# Tuning a minibinder against a Burkholderia Arc family protein

The target is an Arc family DNA-binding protein from Burkholderia.

Target sequence: MATKQSTAYPLRMPDDLREKIEAVAQESGRSVNQELVQRLSDSFHSGRSLPKSVTEVIEKASETSGRPFDDLLLRYIVVGMQADPLKAAADAALMAERHRGAAMEQLLLRTADALHHLAEKVTSIEFTPEVRGEWQQKFSMLTHDILRLVRR

Starting binder: MTAKEIMDEFVKKQKKKIKEMKELNEDHMDDVQEVGEELSIAGYSDEQIEKVVDAKREKLNKKLEKIREEMEEEYEELLEELQEVAEEEKQ

All structures and binding effects here are computed predictions, not experimental measurements.

## 1. p.Lys22Asp

Lys22, in the binder's first helix, rests against target Leu149. With aspartate there, the mutant is predicted to bind more tightly and becomes the incumbent. Asp22 keeps the leucine contact and forms a salt bridge to target Arg152, as does binder Glu26. Replacing a positive charge with a negative one probably makes this patch more welcoming to the arginine.

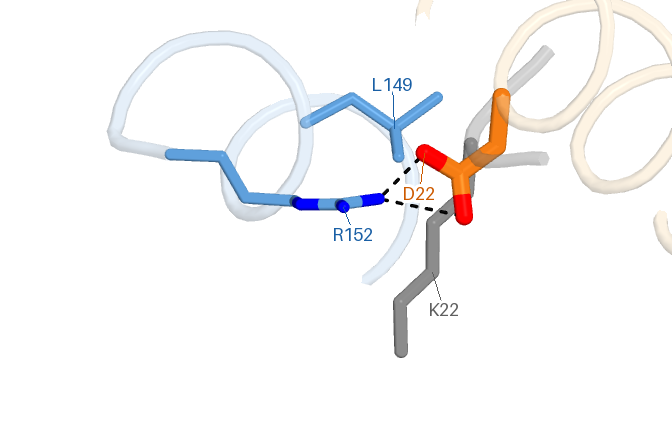
p.Lys22Asp beside target Leu149 and Arg152, with the old side chain gray, the new one orange and target residues blue. Each close-up shows one of several predicted models, with close polar atoms joined by dashes; a bond that most other predictions lack is treated as absent in the text.

## 2. p.Met7Trp

Binder Met7, in the first helix, touches target Trp135, Lys138 and Phe139. The change is predicted to be deleterious and is dropped. Trp7 adds target Leu142, but binder Ala3, Phe10 and Val11 each lose a contact. The rigid ring may displace neighbors that flexible methionine accommodates.

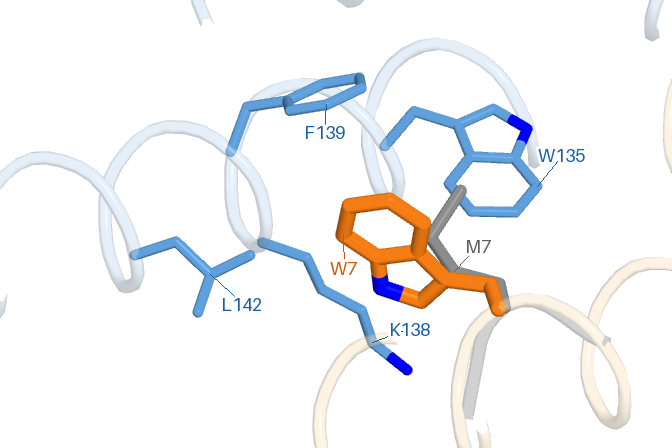
p.Met7Trp with target Trp135, Lys138, Phe139 and Leu142, the old binder overlaid on the new pose.

## 3. p.Lys4Asn, p.Phe10Trp, p.Glu26Asp, p.Ala86His

In the first helix, Lys4 has no steady partner, Phe10 touches target Leu118, and Glu26 pairs with target Arg152. Ala86, in the second, meets target Phe127. Predicted affinity is higher, and all four changes carry forward.

Asn4 hydrogen-bonds to target Trp135, Trp10 extends to target Phe139 and Leu142, and Asp26 keeps the salt bridge. His86 lies along the target's Ile125–Phe127 loop, although binder Lys90 loses its bridge to Glu126 there. Fuller packing and the new hydrogen bond plausibly help, but no single change can be credited.

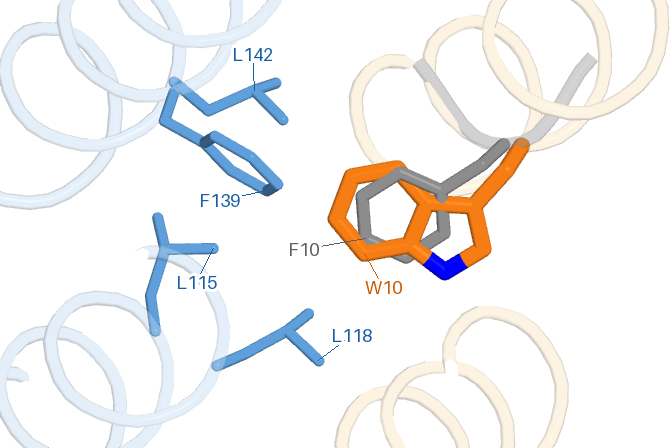
p.Phe10Trp with target Leu115, Leu118, Phe139 and Leu142, the old binder overlaid on the new pose.

## 4. p.Ala3Ser, p.Asn4Thr, p.Gln14Arg, p.Val53Ala

Binder Ala3 nestles against target Phe127 and Trp135, Asn4 bonds to that tryptophan, and Gln14 touches target Leu142. Val53 has no lasting contact. This mutant is predicted to bind far more weakly than the incumbent and is discarded. No reliable bound arrangement emerges. Added polarity beside hydrophobic residues could be responsible, as could losing the asparagine.

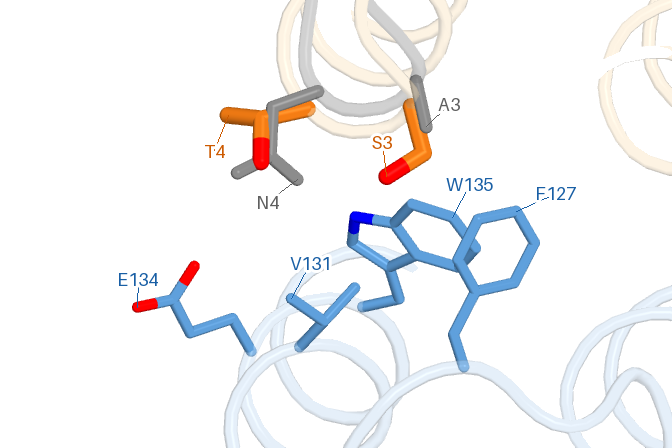
p.Ala3Ser and p.Asn4Thr near target Phe127 and Trp135, the mutant overlaid on the earlier pose.

## 5. p.Asp46Arg

Asp46, in the binder's second helix, makes no steady target contact. Reversing its charge is predicted to be neutral, so the incumbent stays. Arg46 reaches target Ala92, but gains no salt bridge, and this peripheral touch apparently adds little.

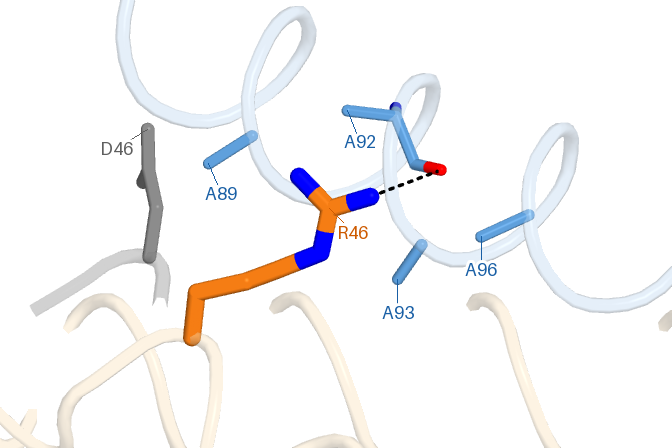
p.Asp46Arg near target Ala89, Ala92, Ala93 and Ala96.

## 6. p.Asp26Lys, p.Gln33Arg, p.Ile49Met, p.Leu64Val

Binder Asp26 pairs with target Arg152 and Leu64 touches target Met104, while Gln33 and Ile49 lack stable partners. Predicted affinity is about the same, and the changes are not kept. Lys26 and Arg33 find no partner, Met49 grazes target Met95, and Val64 still meets Met104. The bridge from position 26 seems dispensable, perhaps because Asp22 remains.

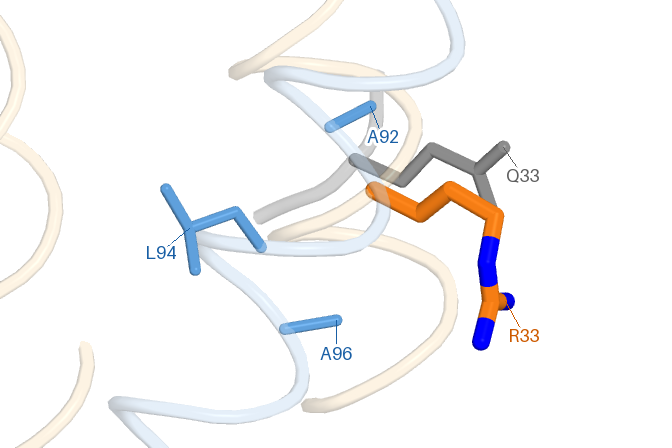
p.Gln33Arg near target Ala92, Leu94 and Ala96.

## 7. p.Ala3Leu, p.Glu37Gln, p.Asp54Tyr, p.Tyr75Lys

Binder Ala3 touches target Phe127 and Trp135, and Tyr75, in the second helix, covers target Ala114, Leu115 and Leu118. Glu37 and Asp54 have no steady contacts. The set is expected to reduce affinity sharply and is rejected.

Leu3 keeps both aromatic partners, Gln37 only brushes the target, and Tyr54 finds nothing. Lys75 loses Leu115, which binder Trp10 picks up, while binder Ile18, Glu72 and Leu79 each lose a contact. Crowding at position 3 or lysine on a greasy surface might contribute, but neither is tested alone.

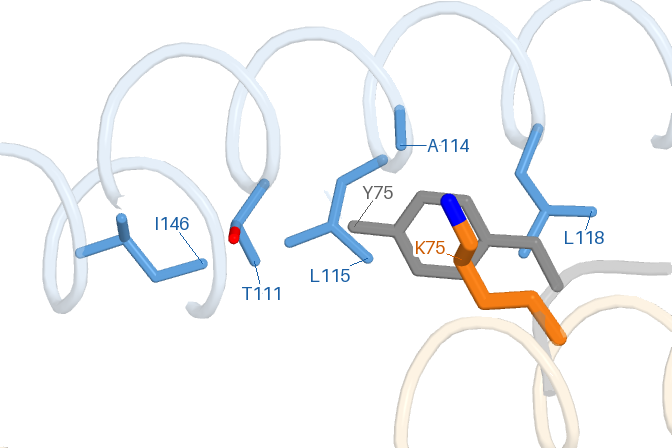
p.Tyr75Lys with target Ala114, Leu115 and Leu118.

## 8. p.His28Lys, p.Glu65Phe, p.Arg68Met, p.Leu82Trp

Along the binder's second helix, Glu65 and Arg68 lean on target Leu107, and Leu82 touches target Val122 and Trp135. His28, in the first, has no steady partner. These changes are predicted to destabilize the complex severely, and the incumbent stands. The model cannot place the mutant confidently. Tryptophan may overfill the space at 82, though the cause remains unresolved.

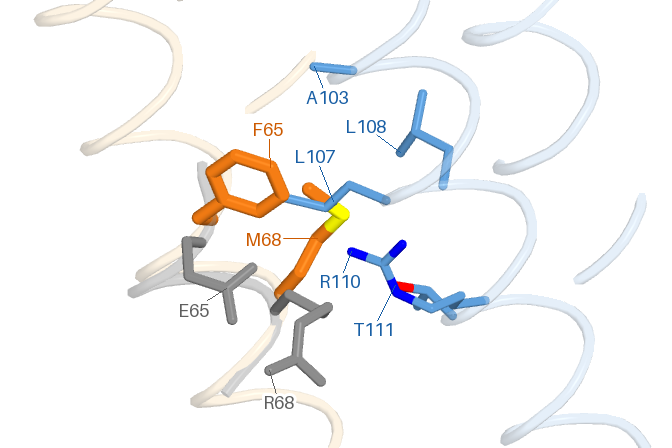
p.Arg68Met and p.Glu65Phe near target Leu107 and Arg110, the mutant overlaid on the earlier pose.

## 9. p.Asn4Val, p.Asp26Tyr, p.Arg57Asp, p.Glu65Phe

Binder Asn4, Asp26 and Glu65 engage target Trp135, Arg152 and Leu107, respectively, while Arg57 has no persistent contact. Predicted affinity is much lower, so the mutant is set aside. Its placement is uncertain. Valine cannot make asparagine's side-chain hydrogen bond, and Phe65 also appears in mutant 8, making both suspects.

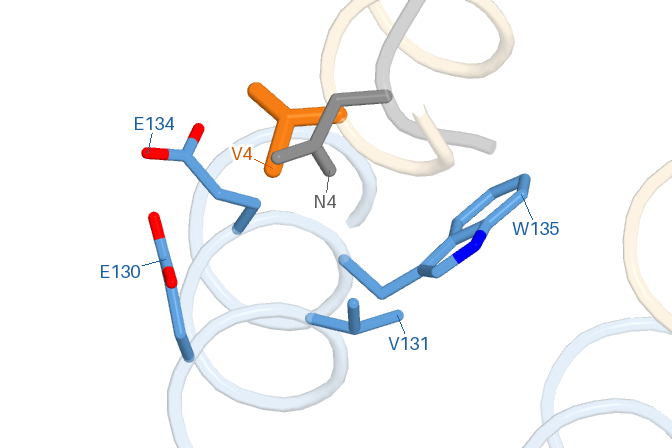
p.Asn4Val near target Val131, Glu134 and Trp135.

## 10. p.Met29Tyr

Met29, in the binder's first helix, only skims target Glu97. Tyrosine is predicted to be neutral and is not adopted. Its ring rests on target Glu97 and Arg98, where packing against flexible, charged side chains may offer little reward.

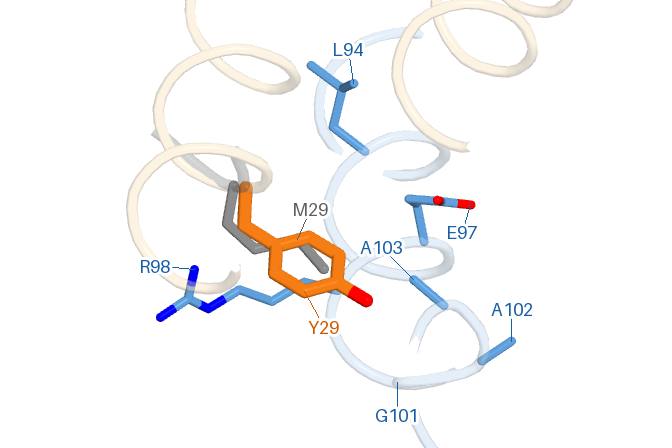
p.Met29Tyr with target Leu94, Glu97 and Arg98.

## 11. p.Ser40Lys

Binder Ser40, late in the first helix, has no regular target contact. The mutant is predicted to bind about as tightly as the incumbent, which remains. Lys40 reaches target Leu86 and Ala89, but neither complements its charge. As at position 46, extra contact at the periphery seems to matter little.

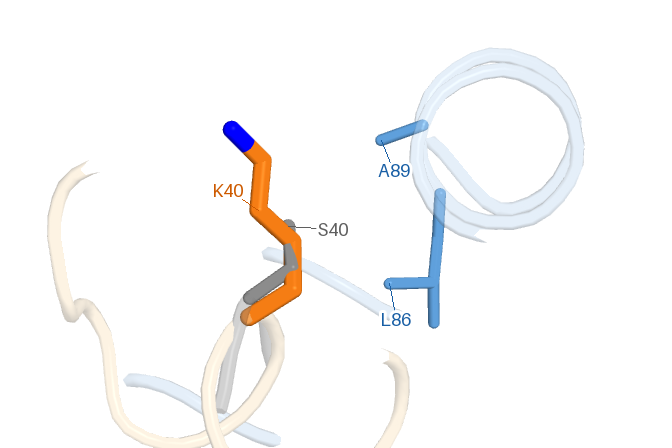
p.Ser40Lys with target Leu86 and Ala89.

## 12. p.Ala3Tyr, p.Met29Glu, p.Ser40Glu, p.Leu64Ile

Binder Ala3 sits against target Phe127 and Trp135, Met29 grazes target Glu97, and Leu64 meets target Met104. Ser40 has no steady partner. The combination is predicted to be strongly deleterious and is dropped. No trustworthy complex is modelled. Tyrosine may be too large at position 3, or Glu29 may repel Glu97.

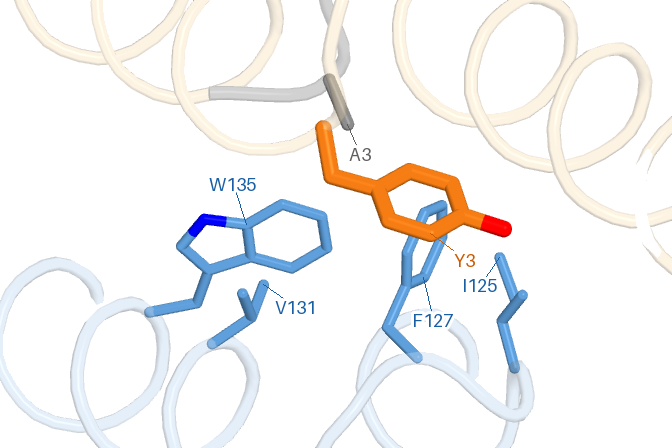
p.Ala3Tyr near target Phe127 and Trp135, the mutant overlaid on the earlier pose.

## 13. p.Tyr75Asp

Binder Tyr75 spans target Ala114, Leu115 and Leu118. With aspartate, predicted affinity is essentially unchanged, and the incumbent keeps its tyrosine. Asp75 retains only Leu118, and binder Ile18 and Met21 also lose contacts. Binder Trp10 reaches target Leu115 and Leu64 reaches target Leu107, which may compensate. Losing the ring alone is therefore unlikely to explain mutant 7.

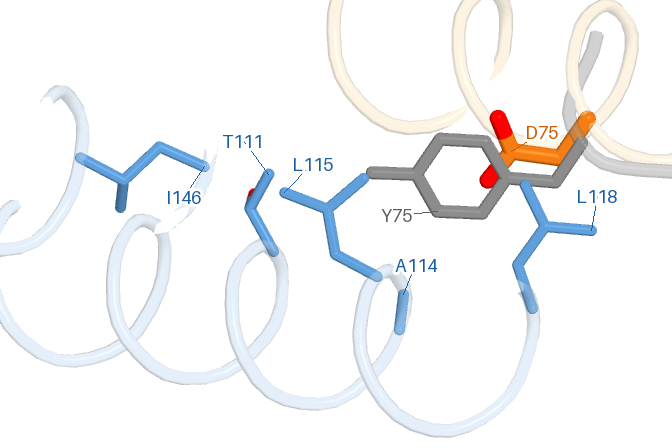
p.Tyr75Asp with target Ala114, Leu115 and Leu118.

## 14. p.Asp22Phe, p.Asp26His, p.Val53Ile, p.Glu72Asp

Binder Asp22 and Asp26 both pair with target Arg152, and Asp22 also touches target Leu149. Glu72 rests on target Ala114, while Val53 lacks a partner. The mutant is predicted to bind much more weakly and is not retained.

The binder shifts position. Phe22 keeps Leu149 and Ile53 meets target Glu97, but both arginine bridges vanish, Asp72 loses its hold, and binder Ile18 and Glu65 shed contacts. Since mutant 6 tolerates losing Asp26, removing the last acid from this pair is a plausible, unproven cause.

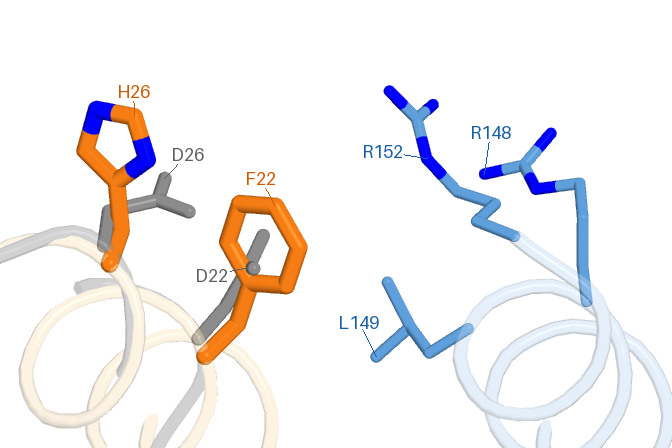
p.Asp22Phe and p.Asp26His with target Arg148, Leu149 and Arg152.

## 15. p.Asn4Ile, p.Ser40Trp, p.Ile41Tyr, p.Glu72Asn

Binder Asn4 hydrogen-bonds to target Trp135 and Glu72 touches target Ala114. Ser40 and Ile41 make no sustained contact. The changes are expected to reduce affinity greatly and are abandoned. The bound arrangement cannot be modelled with confidence. As in mutants 4 and 9, a beta-branched residue replaces Asn4, possibly costing both its hydrogen bond and helix stability, but other changes accompany it each time.

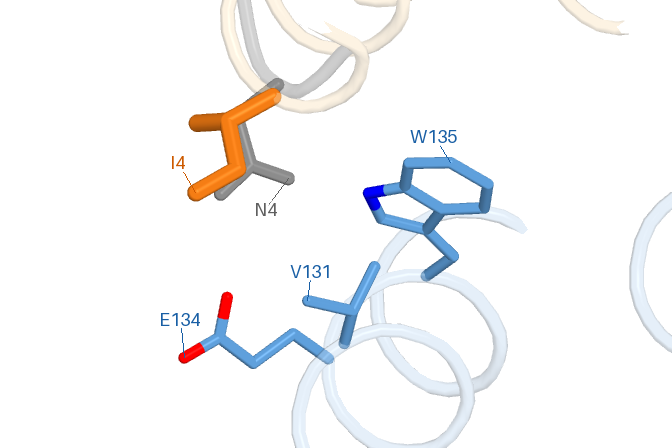
p.Asn4Ile near target Val131, Glu134 and Trp135, the mutant overlaid on the earlier pose.

## 16. p.Leu82Thr

Binder Leu82 lies against target Val122 and Trp135. Threonine is predicted to destabilize the complex, so leucine stays. Thr82 keeps Trp135 but loses Val122, as does binder Leu79, and binder Gln83 loses target Ile125. Gains elsewhere, including a hydrogen bond from binder Tyr75 to the backbone of target Thr111, apparently cannot offset a shorter, more polar residue in this hydrophobic patch.

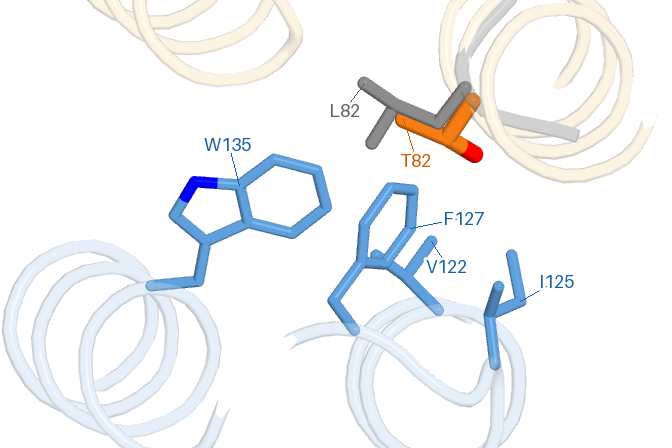
p.Leu82Thr with target Val122, Ile125, Phe127 and Trp135.

## What the target wants from a binder

The best design is mutant 3, carrying p.Lys4Asn, p.Phe10Trp, p.Lys22Asp, p.Glu26Asp and p.Ala86His. It is predicted to bind more tightly than the starting binder, with a confidently modelled interface.

Final binder: MTANEIMDEWVKKQKKKIKEMDELNDDHMDDVQEVGEELSIAGYSDEQIEKVVDAKREKLNKKLEKIREEMEEEYEELLEELQEVHEEEKQ

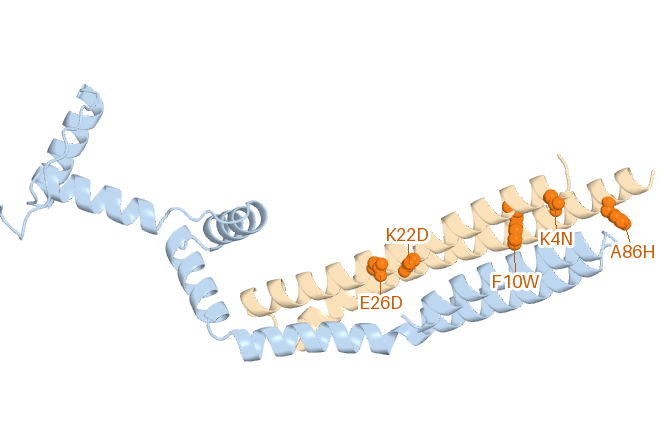
The final complex, with the target pale blue, the binder pale orange and side chains that differ from the start as orange spheres.

The predictions favor well-fitted hydrophobic side chains against target Leu118, Val122, Trp135, Phe139 and Leu142. On the binder, that means methionine over tryptophan at 7 and leucine over threonine at 82. They also favor an acid at 22 facing target Arg152, while the acid at 26 appears optional. Binder Ile18 and Met21 pack nearby on target Leu149, though neither is varied.

Trp10, Asn4 and His86 are supported only as a group with Asp26, supplying broad packing, a hydrogen bond to target Trp135 and contact with the target loop. Small Ala3 is also worth keeping, although it is never changed alone.

Binder position 75 is tolerant, and added contacts at 29, 40 and 46 bring no predicted gain. The predictions argue against crowding or underfilling the patch around target Trp135 and, more tentatively, against leaving target Arg152 without an acidic partner.